# Refining a Minibinder Against the Bacterial Ribonuclease P Protein Component

A phenylalanine on a strand is the landmark of this binding site: an aromatic, greasy patch on a protein otherwise crowded with lysines and arginines. The target is the protein component of bacterial ribonuclease P, which works with a catalytic RNA to mature transfer RNAs. Structures and outcomes alike were computed here, not measured, and whether any of these designs binds is unknown.

Target sequence: MKRELRLKSSKDFKRVRQDGEIYSHPLVVLFAIQNQLEFTRIGVAAGKTIGNAVTRNKIKRRLRAILTDIHKSLKPGWDILVIARKPSRDASFEGLKEAISGQVLRAGLLANNK

Starting binder, a 94-residue minibinder: EEESEFIKKIERMSPQENIKFYIEHLEKQIKKYSKKLKKSKDPAERLKIYKRFKRYYRVFDNLLNREPPDSPNMKKIKKYHKILKKILKDYEAQ

Here is the predicted structure of the unmutated complex.
């Protein structure tokens, strides 16, 4: 995923989680808020309760891979933050993708059916 | 830091507790920005607060439509959905 398509700063992460729309699932929590850009940015987070640094980085890579895969299908102009919950450690890649896609659908973030 | 503490709370909570925690956060923000909206005479500041309340209204509207009717959070969801709807209507009418 191109660097410009990632949430980068703590200010951006904070804005999304403080003022955004929340969609909670047993595996992940999704926050979304409109931005002032012509494209959608993606951020991921996994904190210390998930596990050690290796475990957290593995989960973040899986979340980013899923979000990168669907990015072209997303409406432009949104900042999206996905936070891993502890059960995501043991989820299959397909299960995690299904969880995230479900929250994206609930949030109305898909640009169109094609 | 503040971001790390927020994430730790979200990670430890059940989905229902995540929603409760977030509603409590938005409750504080609504009280804060309602006071600012009452005091402000700057149209640019007032517009920013209005846009913030439109976002919060969407949050509560989505929660109202997606949460189970027997959710322990439903009372606050309905409360703030109604409060925000009135604030937005009052702003839009001026």
């Amino acid at each position: 995923m191109k660097r410009e398509l990632r949430l980068k700063s703590s200010k951006d992460f904070k804005r999304v989680r403080q003022d955004g729309e929340i969609y909670s699932h047993p595996l992940v929590v999704l926050f979304a808020i409109q931005n002032q850009l012509e494209f959608t940015r993606i951020g991921v987070a996994a904190g210390k309760t998930i596990g050690n640094a290796v475990t957290r980085n593995k989960i973040k890579r899986r979340l980013r891979a899923i979000l990168t895969d669907i990015h072209k299908s997303l409406k432009p102009g949104w900042d999206i933050l996905v936070i891993a919950r502890k059960p995501s450690r043991d989820a299959s890649f397909e299960g995690l993708k299904e969880a995230i896609s479900g929250q994206v659908l609930r949030a109305g973030l898909l640009a169109n059916n094609k | 830091e503040e971001e790390s503490e927020f994430i730790k709370k979200i990670e430890r909570m059940s989905p229902q507790e995540n929603i409760k925690f977030y509603i409590e956060h938005l409750e504080k923000q609504i009280k804060k920005y309602s006071k600012k909206l009452k005091k402000s005479k700057d149209p640019a500041e007032r517009l920013k607060i209005y846009k913030r309340f439109k976002r919060y209204y969407r949050v509560f509207d989505n929660l109202l439509n997606r949460e189970p009717p027997d959710s322990p959070n439903m009372k606050k969801i309905k409360k703030y959905h109604k409060i925000l709807k009135k604030i937005l209507k009052d702003y839009e009418a001026q």

The phenylalanine is the target's F31. In the starting model, F6 and Y22 of the binder both packed against it. Around it lay the target's D19 and E21, which faced binder helix 3; the greasy V29 and I83, which faced helix 1; and a run from A46 to I50, also beside helix 1. Each variant below was compared with the best design so far, and replaced it only if predicted to be better.

## V59I

What was modeled here was V59I, and it appeared to leave binding to the target unaffected. V59 sat on helix 3, packed on the target's E21. I59 packed on both G20 and E21, while nearby N62 lost its H-bond to Y23. The slightly larger hydrophobic side chain probably had little to gain beside a glycine and a glutamate. The starting design remained the reference.

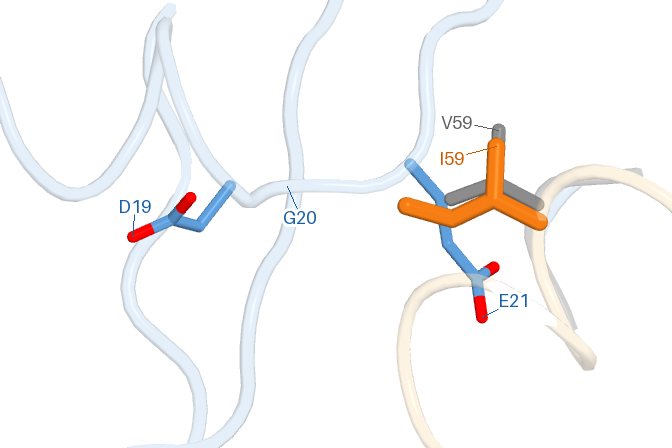
Close-up of V59I near the target's D19, G20 and E21, with the old side chain in gray, the new one in orange and the target's residues in blue. Only one of the repeated predictions is pictured each time, with dashes for its possible hydrogen bonds; only those that persist from model to model count as bonds in the text.

## R66N

The R66N mutation was predicted to boost affinity for the target. R66, near the end of helix 3, packed on the target's Y23 and R106 and made an H-bond to the backbone of R106, but it also set two positive charges close together. N66 made only slight contact with the same two residues. Relief from that repulsion plausibly outweighed the lost contacts. R66N was carried forward.

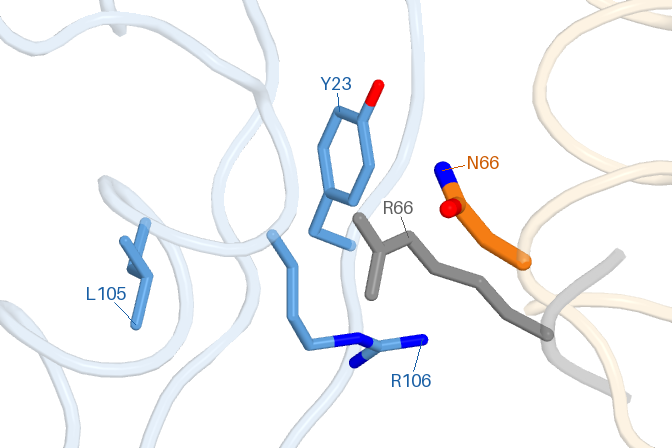
Close-up of R66N beside the target's Y23, L105 and R106.

## E11H/R12Y/R52W

The E11H/R12Y/R52W form of the binder was predicted to grip the target far less tightly. E11, on helix 1, had made H-bonds to T49 and the backbone of G47 and packed on G47 and I50; R12 packed on T49; R52, on helix 3, formed a salt bridge with D19. The model could not place the variant reliably, so its new contacts cannot be read. Tryptophan cannot form R52's salt bridge, but the three changes were never separated. The best design so far stayed as it was.

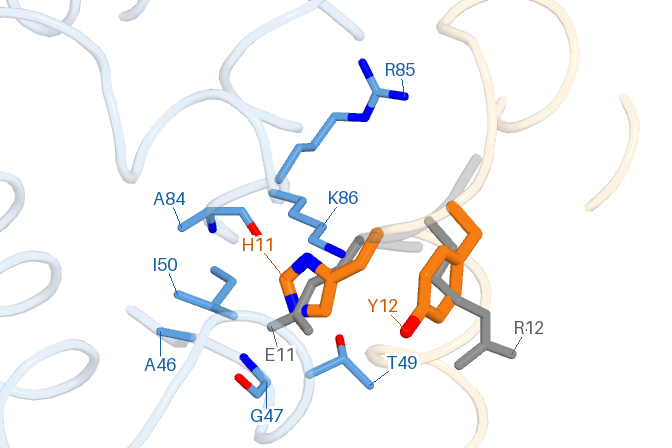
Close-up of E11H and R12Y near the target's A46, G47, T49, I50, A84, R85 and K86.

## R12E

Relative to the best design so far, R12E was predicted to make the interaction with the target neither stronger nor weaker. This helix 1 residue packed on the target's T49 before and after the change, although neighboring E11 lost a backbone-to-backbone H-bond with K86. Threonine is uncharged, which may be why reversing the charge beside it mattered so little. The mutation was not kept.

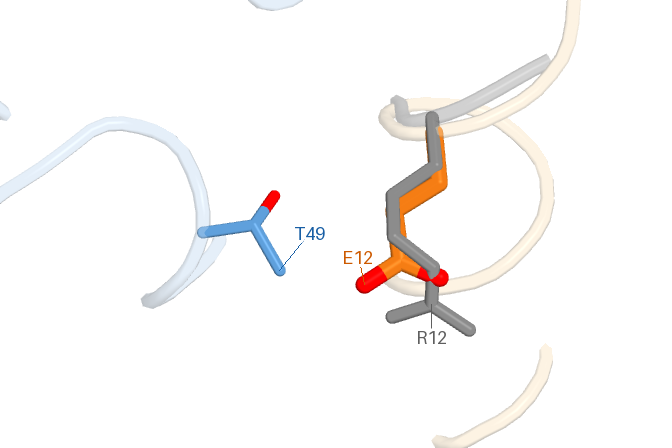
Close-up of R12E beside the target's T49.

## E11F/I19V/H25T

What was modeled here was E11F/I19V/H25T, and it appeared to impair binding to the target severely. E11 held its H-bonds to T49 and the backbone of G47. On helix 2, I19 lightly touched I22, while H25 packed on Q18 and made an H-bond to its backbone. No dependable placement emerged for the new side chains. Phenylalanine's side chain cannot form H-bonds like those of E11, a possible cost, though blame cannot be divided among the three. The variant was dropped.

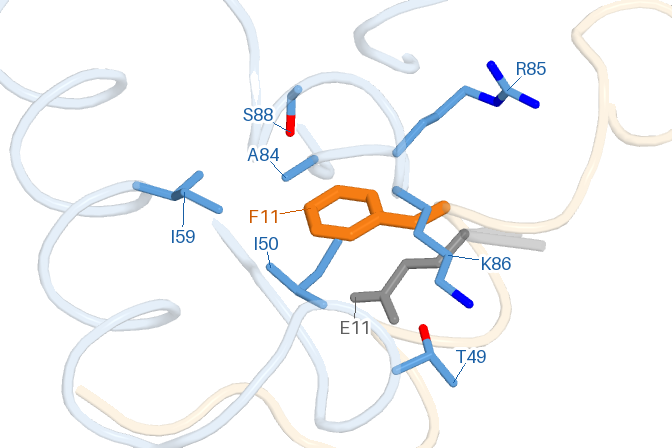
Close-up of E11F, laid onto the earlier design's pose, near the target's T49, I50, I59, A84, R85, K86 and S88.

## E11S/R52H/N66D

The E11S/R52H/N66D mutations were predicted to compromise affinity for the target. S11 kept the H-bond to the backbone of G47 and added one to that of A84, but lost the H-bond to T49 and the packing on G47. H52 made an H-bond to D19 where R52 had formed a salt bridge. D66, like N66, touched Y23 and R106 only slightly. The weaker charge pairing at D19 may have contributed, but no single change can be held responsible. The best design so far was retained.

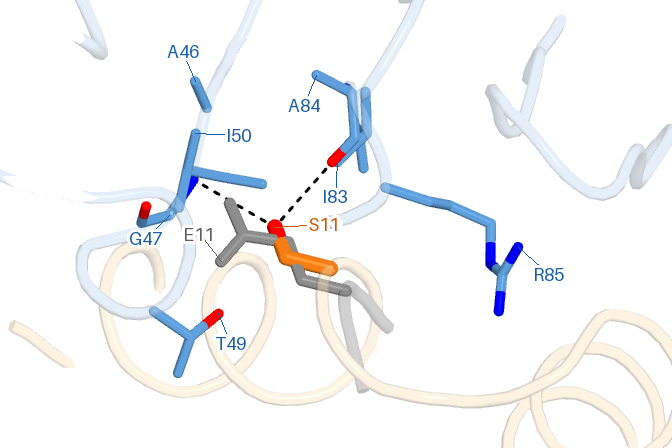
Close-up of E11S near the target's A46, G47, T49, I50, I83, A84 and R85.

## E11Q

The E11Q form of the binder was predicted to grip the target more tightly. Q11 preserved the H-bonds to T49 and the backbone of G47 and added one to the backbone of A84. Its packing shifted from I50 to I83 while staying on G47, and the backbone-to-backbone H-bond with K86 disappeared. E11 had no salt bridge here, so a neutral amide probably gave up little and suited these polar groups well. E11Q joined the best design so far.

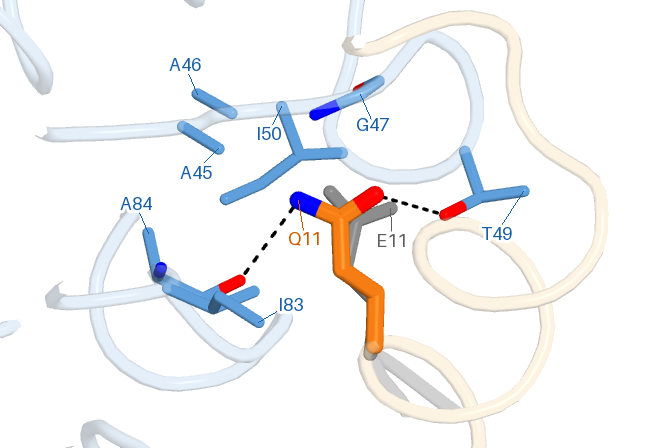
Close-up of E11Q near the target's A45, A46, G47, T49, I50, I83 and A84.

## I10M

Relative to the best design so far, I10M was predicted to make the interaction with the target stronger. I10, on the same face of helix 1 as F6, had packed on the target's V29 and I83; M10 packed on F31 instead. Q11 regained packing on I50, while R58 lost a salt bridge with E21. Methionine's longer, flexible side chain probably suited the aromatic surface. The mutation was carried forward.

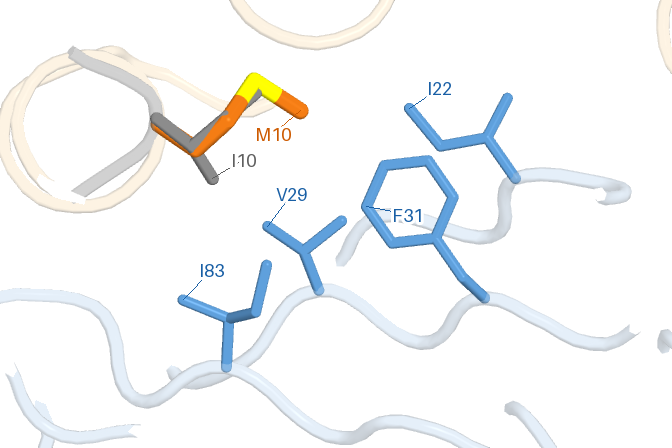
Close-up of I10M near the target's I22, V29, F31 and I83.

## K8H/P15Q/L63Y

What was modeled here was K8H/P15Q/L63Y, and it appeared to impair binding to the target severely. P15, at the start of helix 2, packed on S24, H25, P26 and R85 of the target. K8 on helix 1 and L63 on helix 3 made only light contact, with T49 and I22 respectively. The variant had no trustworthy modeled pose. Losing the proline's broad contact is one possible cause, but it was not tested alone. None of the three was kept.

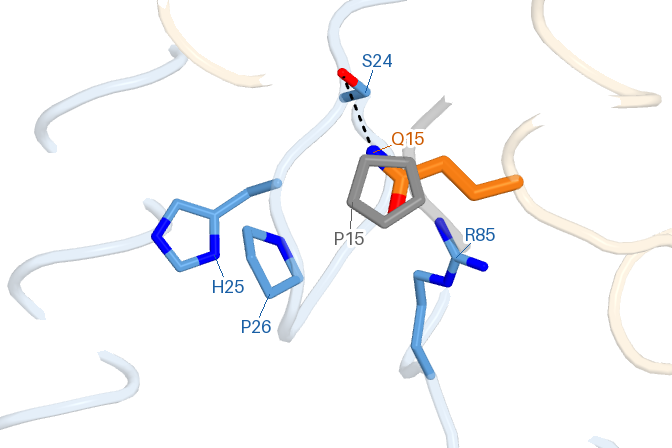
Close-up of P15Q near the target's S24, H25, P26 and R85.

## E2D/H25N/R58Q

The E2D/H25N/R58Q mutations were predicted to compromise affinity for the target. E2, in the N-terminal loop, had formed a salt bridge with K60, packed on A45 and K60, and made an H-bond to the backbone of A46; D2 held no lasting contact. N25 likewise lost H25's packing and H-bond at Q18. Q58 still brushed E21, but Y22 lost its H-bond to the backbone of D19. Aspartate's shorter side chain may not have reached as far as glutamate's, though the shares of the loss are unknown. The best design so far stood.

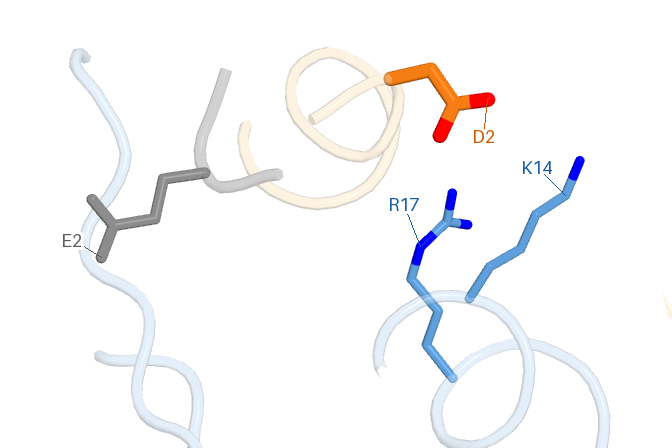
Close-up of E2D, with the old binder laid onto the new pose, near the target's K14 and R17.

## R12N/M13Q/V59I

The R12N/M13Q/V59I form of the binder was predicted to grip the target more tightly. N12 exchanged R12's packing on T49 for an H-bond to K86. Q13, in the loop after helix 1, retained M13's H-bond from its own backbone to R85. I59 packed on G20 as well as E21, and M10 added packing on I83, while N18 lost an H-bond to R85. The new polar contact at K86 may have helped, but the trio was not dissected. All three mutations were carried forward.

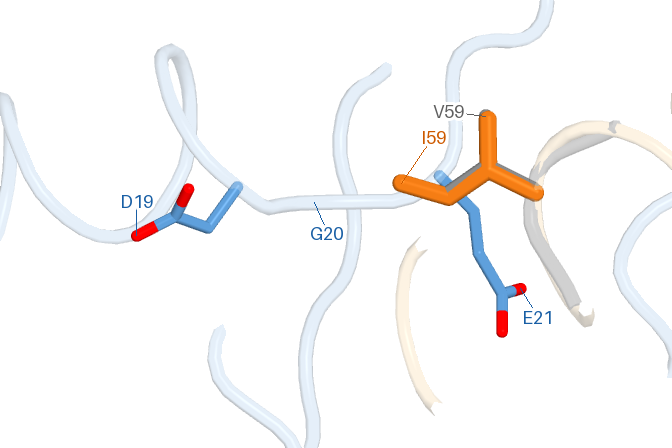
Close-up of V59I near the target's D19, G20 and E21.

## H25Q

Relative to the best design so far, H25Q was predicted to make the interaction with the target much weaker. H25 had packed on the target's Q18 and made an H-bond to its backbone; Q25 held neither contact. At the N-terminus, E1 lost its packing on F13 and its salt bridge with R17, and E2 its packing on A45. E3 gained a salt bridge with R17, and M10 a backbone H-bond to R85. Glutamine is polar but lacks the aromatic ring, which may be what Q18 required. H25 stayed.

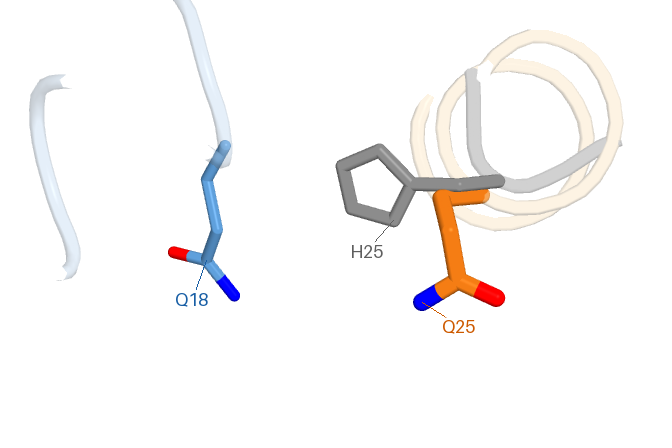
Close-up of H25Q beside the target's Q18.

## K8E/H25Q/N66R

What was modeled here was K8E/H25Q/N66R, and it appeared to impair binding to the target. E8 did well locally, with H-bonds to T49 and to the backbone of K48 and T49. R66 packed on Y23 and made an H-bond to the backbone of I22, but again put like charge near R106. Q25 once more lost Q18, and E2 lost its salt bridge with K60 and its packing on A45 and A46. F6 gained packing on I83. The missing histidine contact probably contributed, since H25Q alone was also predicted to weaken binding. The variant was set aside.

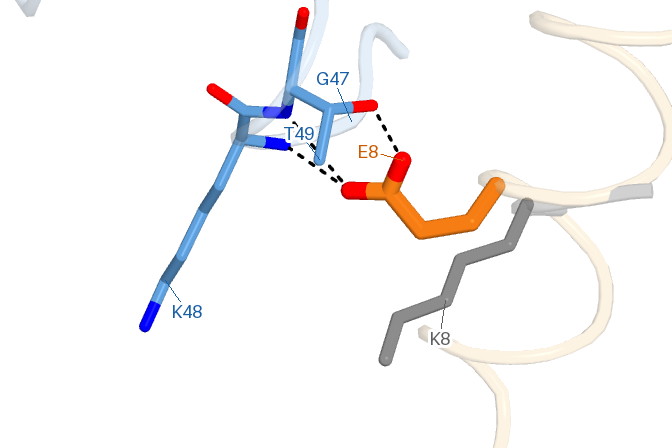
Close-up of K8E near the target's G47, K48 and T49.

## E3F/N18D/Y22K

The E3F/N18D/Y22K mutations were predicted to compromise affinity for the target badly. E3, in the N-terminal loop, formed a salt bridge with K48. On helix 2, N18 made an H-bond to S24, and Y22 packed on R17, Q18, I22 and F31 while making H-bonds to the backbone of R17 through G20. The variant could not be placed with confidence. Phenylalanine cannot pair with K48's charge, but this result alone cannot apportion the damage. The best design so far was unchanged.

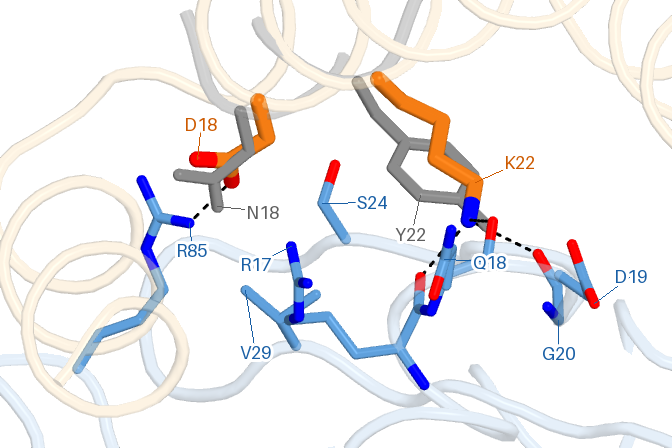
Close-up of Y22K and N18D near the target's R17, Q18, D19, G20, S24, V29 and R85.

## Y22K

The Y22K form of the binder was predicted to grip the target far less tightly. K22 kept H-bonds to the backbone of R17, Q18 and G20 and packing on I22, but lost the H-bond at D19 and the packing on R17, Q18 and F31. E1 and E2 also lost contacts, with R17 and with A45 and A46. Lysine has no aromatic ring to set against F31, a likely reason for the loss. Y22 was retained.

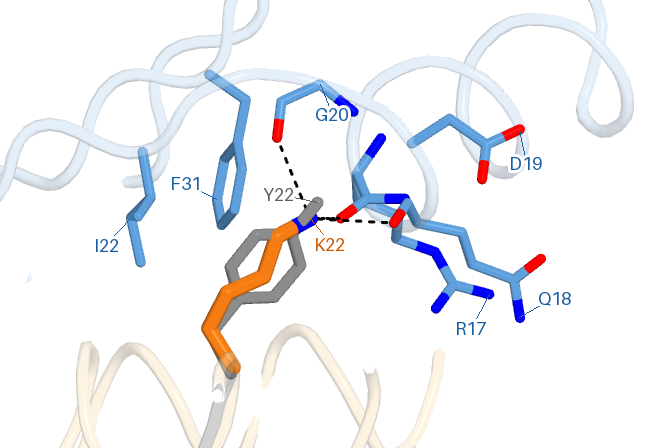
Close-up of Y22K near the target's R17, Q18, D19, G20, I22 and F31.

## N18D/Y22K/R52K

Relative to the best design so far, N18D/Y22K/R52K was predicted to make the interaction with the target much weaker. D18 kept the H-bond to S24 and gained a salt bridge with R85. K22 again lost its packing on F31, and K52 lost the salt bridge with D19. E1 and E2 lost contacts with F13, R17 and A45. The missing aromatic ring at position 22 probably weighed heavily, as Y22K alone was also predicted to cause a large loss. Nothing was carried forward.

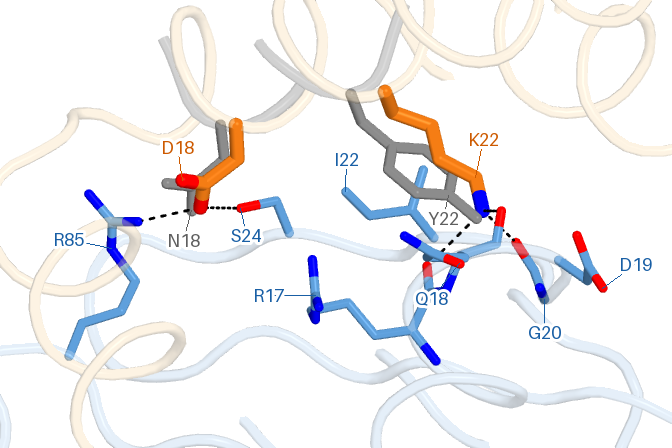
Close-up of Y22K and N18D near the target's R17, Q18, D19, G20, I22, S24 and R85.

## N18D

What was modeled here was N18D, and it appeared to impair binding to the target severely. Locally, D18 looked like an improvement: it kept the H-bond to S24 and added a salt bridge with R85, and M10 gained a backbone H-bond to R85. Farther away, E1 lost its salt bridge with R17, and E2 its packing on A45 and A46. Those losses do not clearly account for so large a drop. N18 was kept.

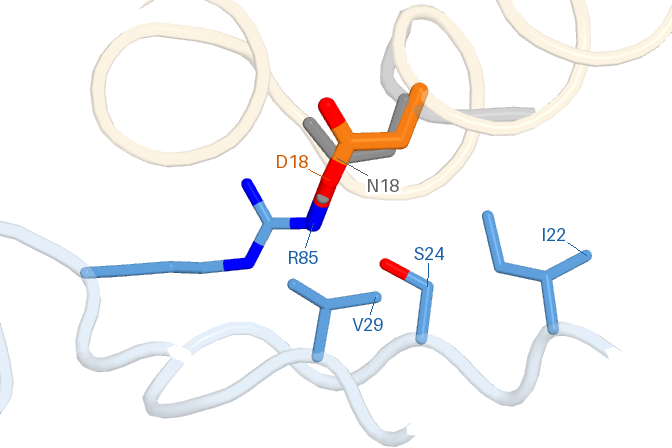
Close-up of N18D near the target's I22, S24, V29 and R85.

## The Final Design

The overall best was the R12N/M13Q/V59I variant, which also carried R66N, E11Q and I10M. It was predicted to bind far better than the starting design, with a confidently modeled interface.

Final binder sequence: EEESEFIKKMQNQSPQENIKFYIEHLEKQIKKYSKKLKKSKDPAERLKIYKRFKRYYRIFDNLLNNEPPDSPNMKKIKKYHKILKKILKDYEAQ

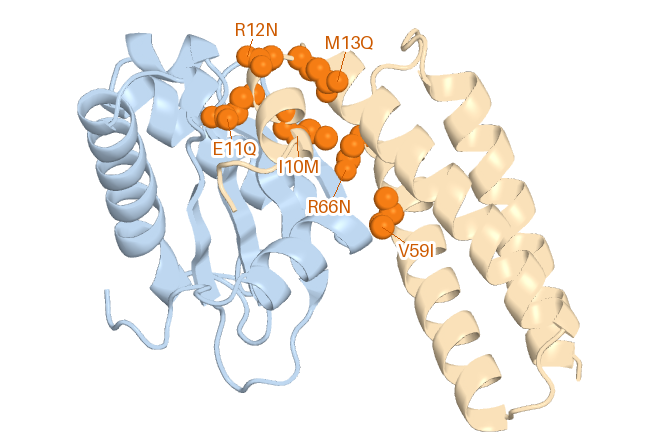
The whole final complex, with the target in pale blue, the binder in pale orange and the side chains that differ from the start as orange spheres.

## What This Target Wants from a Binder

The predictions favor an aromatic, H-bonding side chain at position 22, where tyrosine covers F31 and reaches the backbone from R17 to G20; lysine alone was predicted to be very costly. They favor histidine at 25, against Q18: glutamine alone lost heavily, and asparagine and threonine appeared only in losing combinations. Asparagine is favored at 18, where aspartate fared badly despite an added salt bridge, a warning against judging a mutation by one new contact.

On helix 1, the greasy patch of V29, F31 and I83 favors methionine over isoleucine at 10, beside an F6 that was never varied. Position 11 favors glutamine, a neutral side chain with H-bonds near G47, T49 and A84; serine, histidine and phenylalanine there were seen only in losing company. Position 12 tolerated a reversed charge, and its asparagine arrived in a favorable trio whose credit cannot be divided.

On helix 3, arginine at 52 pairs with D19, and every variant replacing it was predicted to be worse, though always alongside other changes. Valine and isoleucine looked equivalent at 59 when tested alone. At 66, small, neutral asparagine is favored over arginine, whose positive charge sits too near R106. Finally, acids in the N-terminal loop suit the target's R17, K48 and K60, though replacements at E2 and E3 were never tested alone.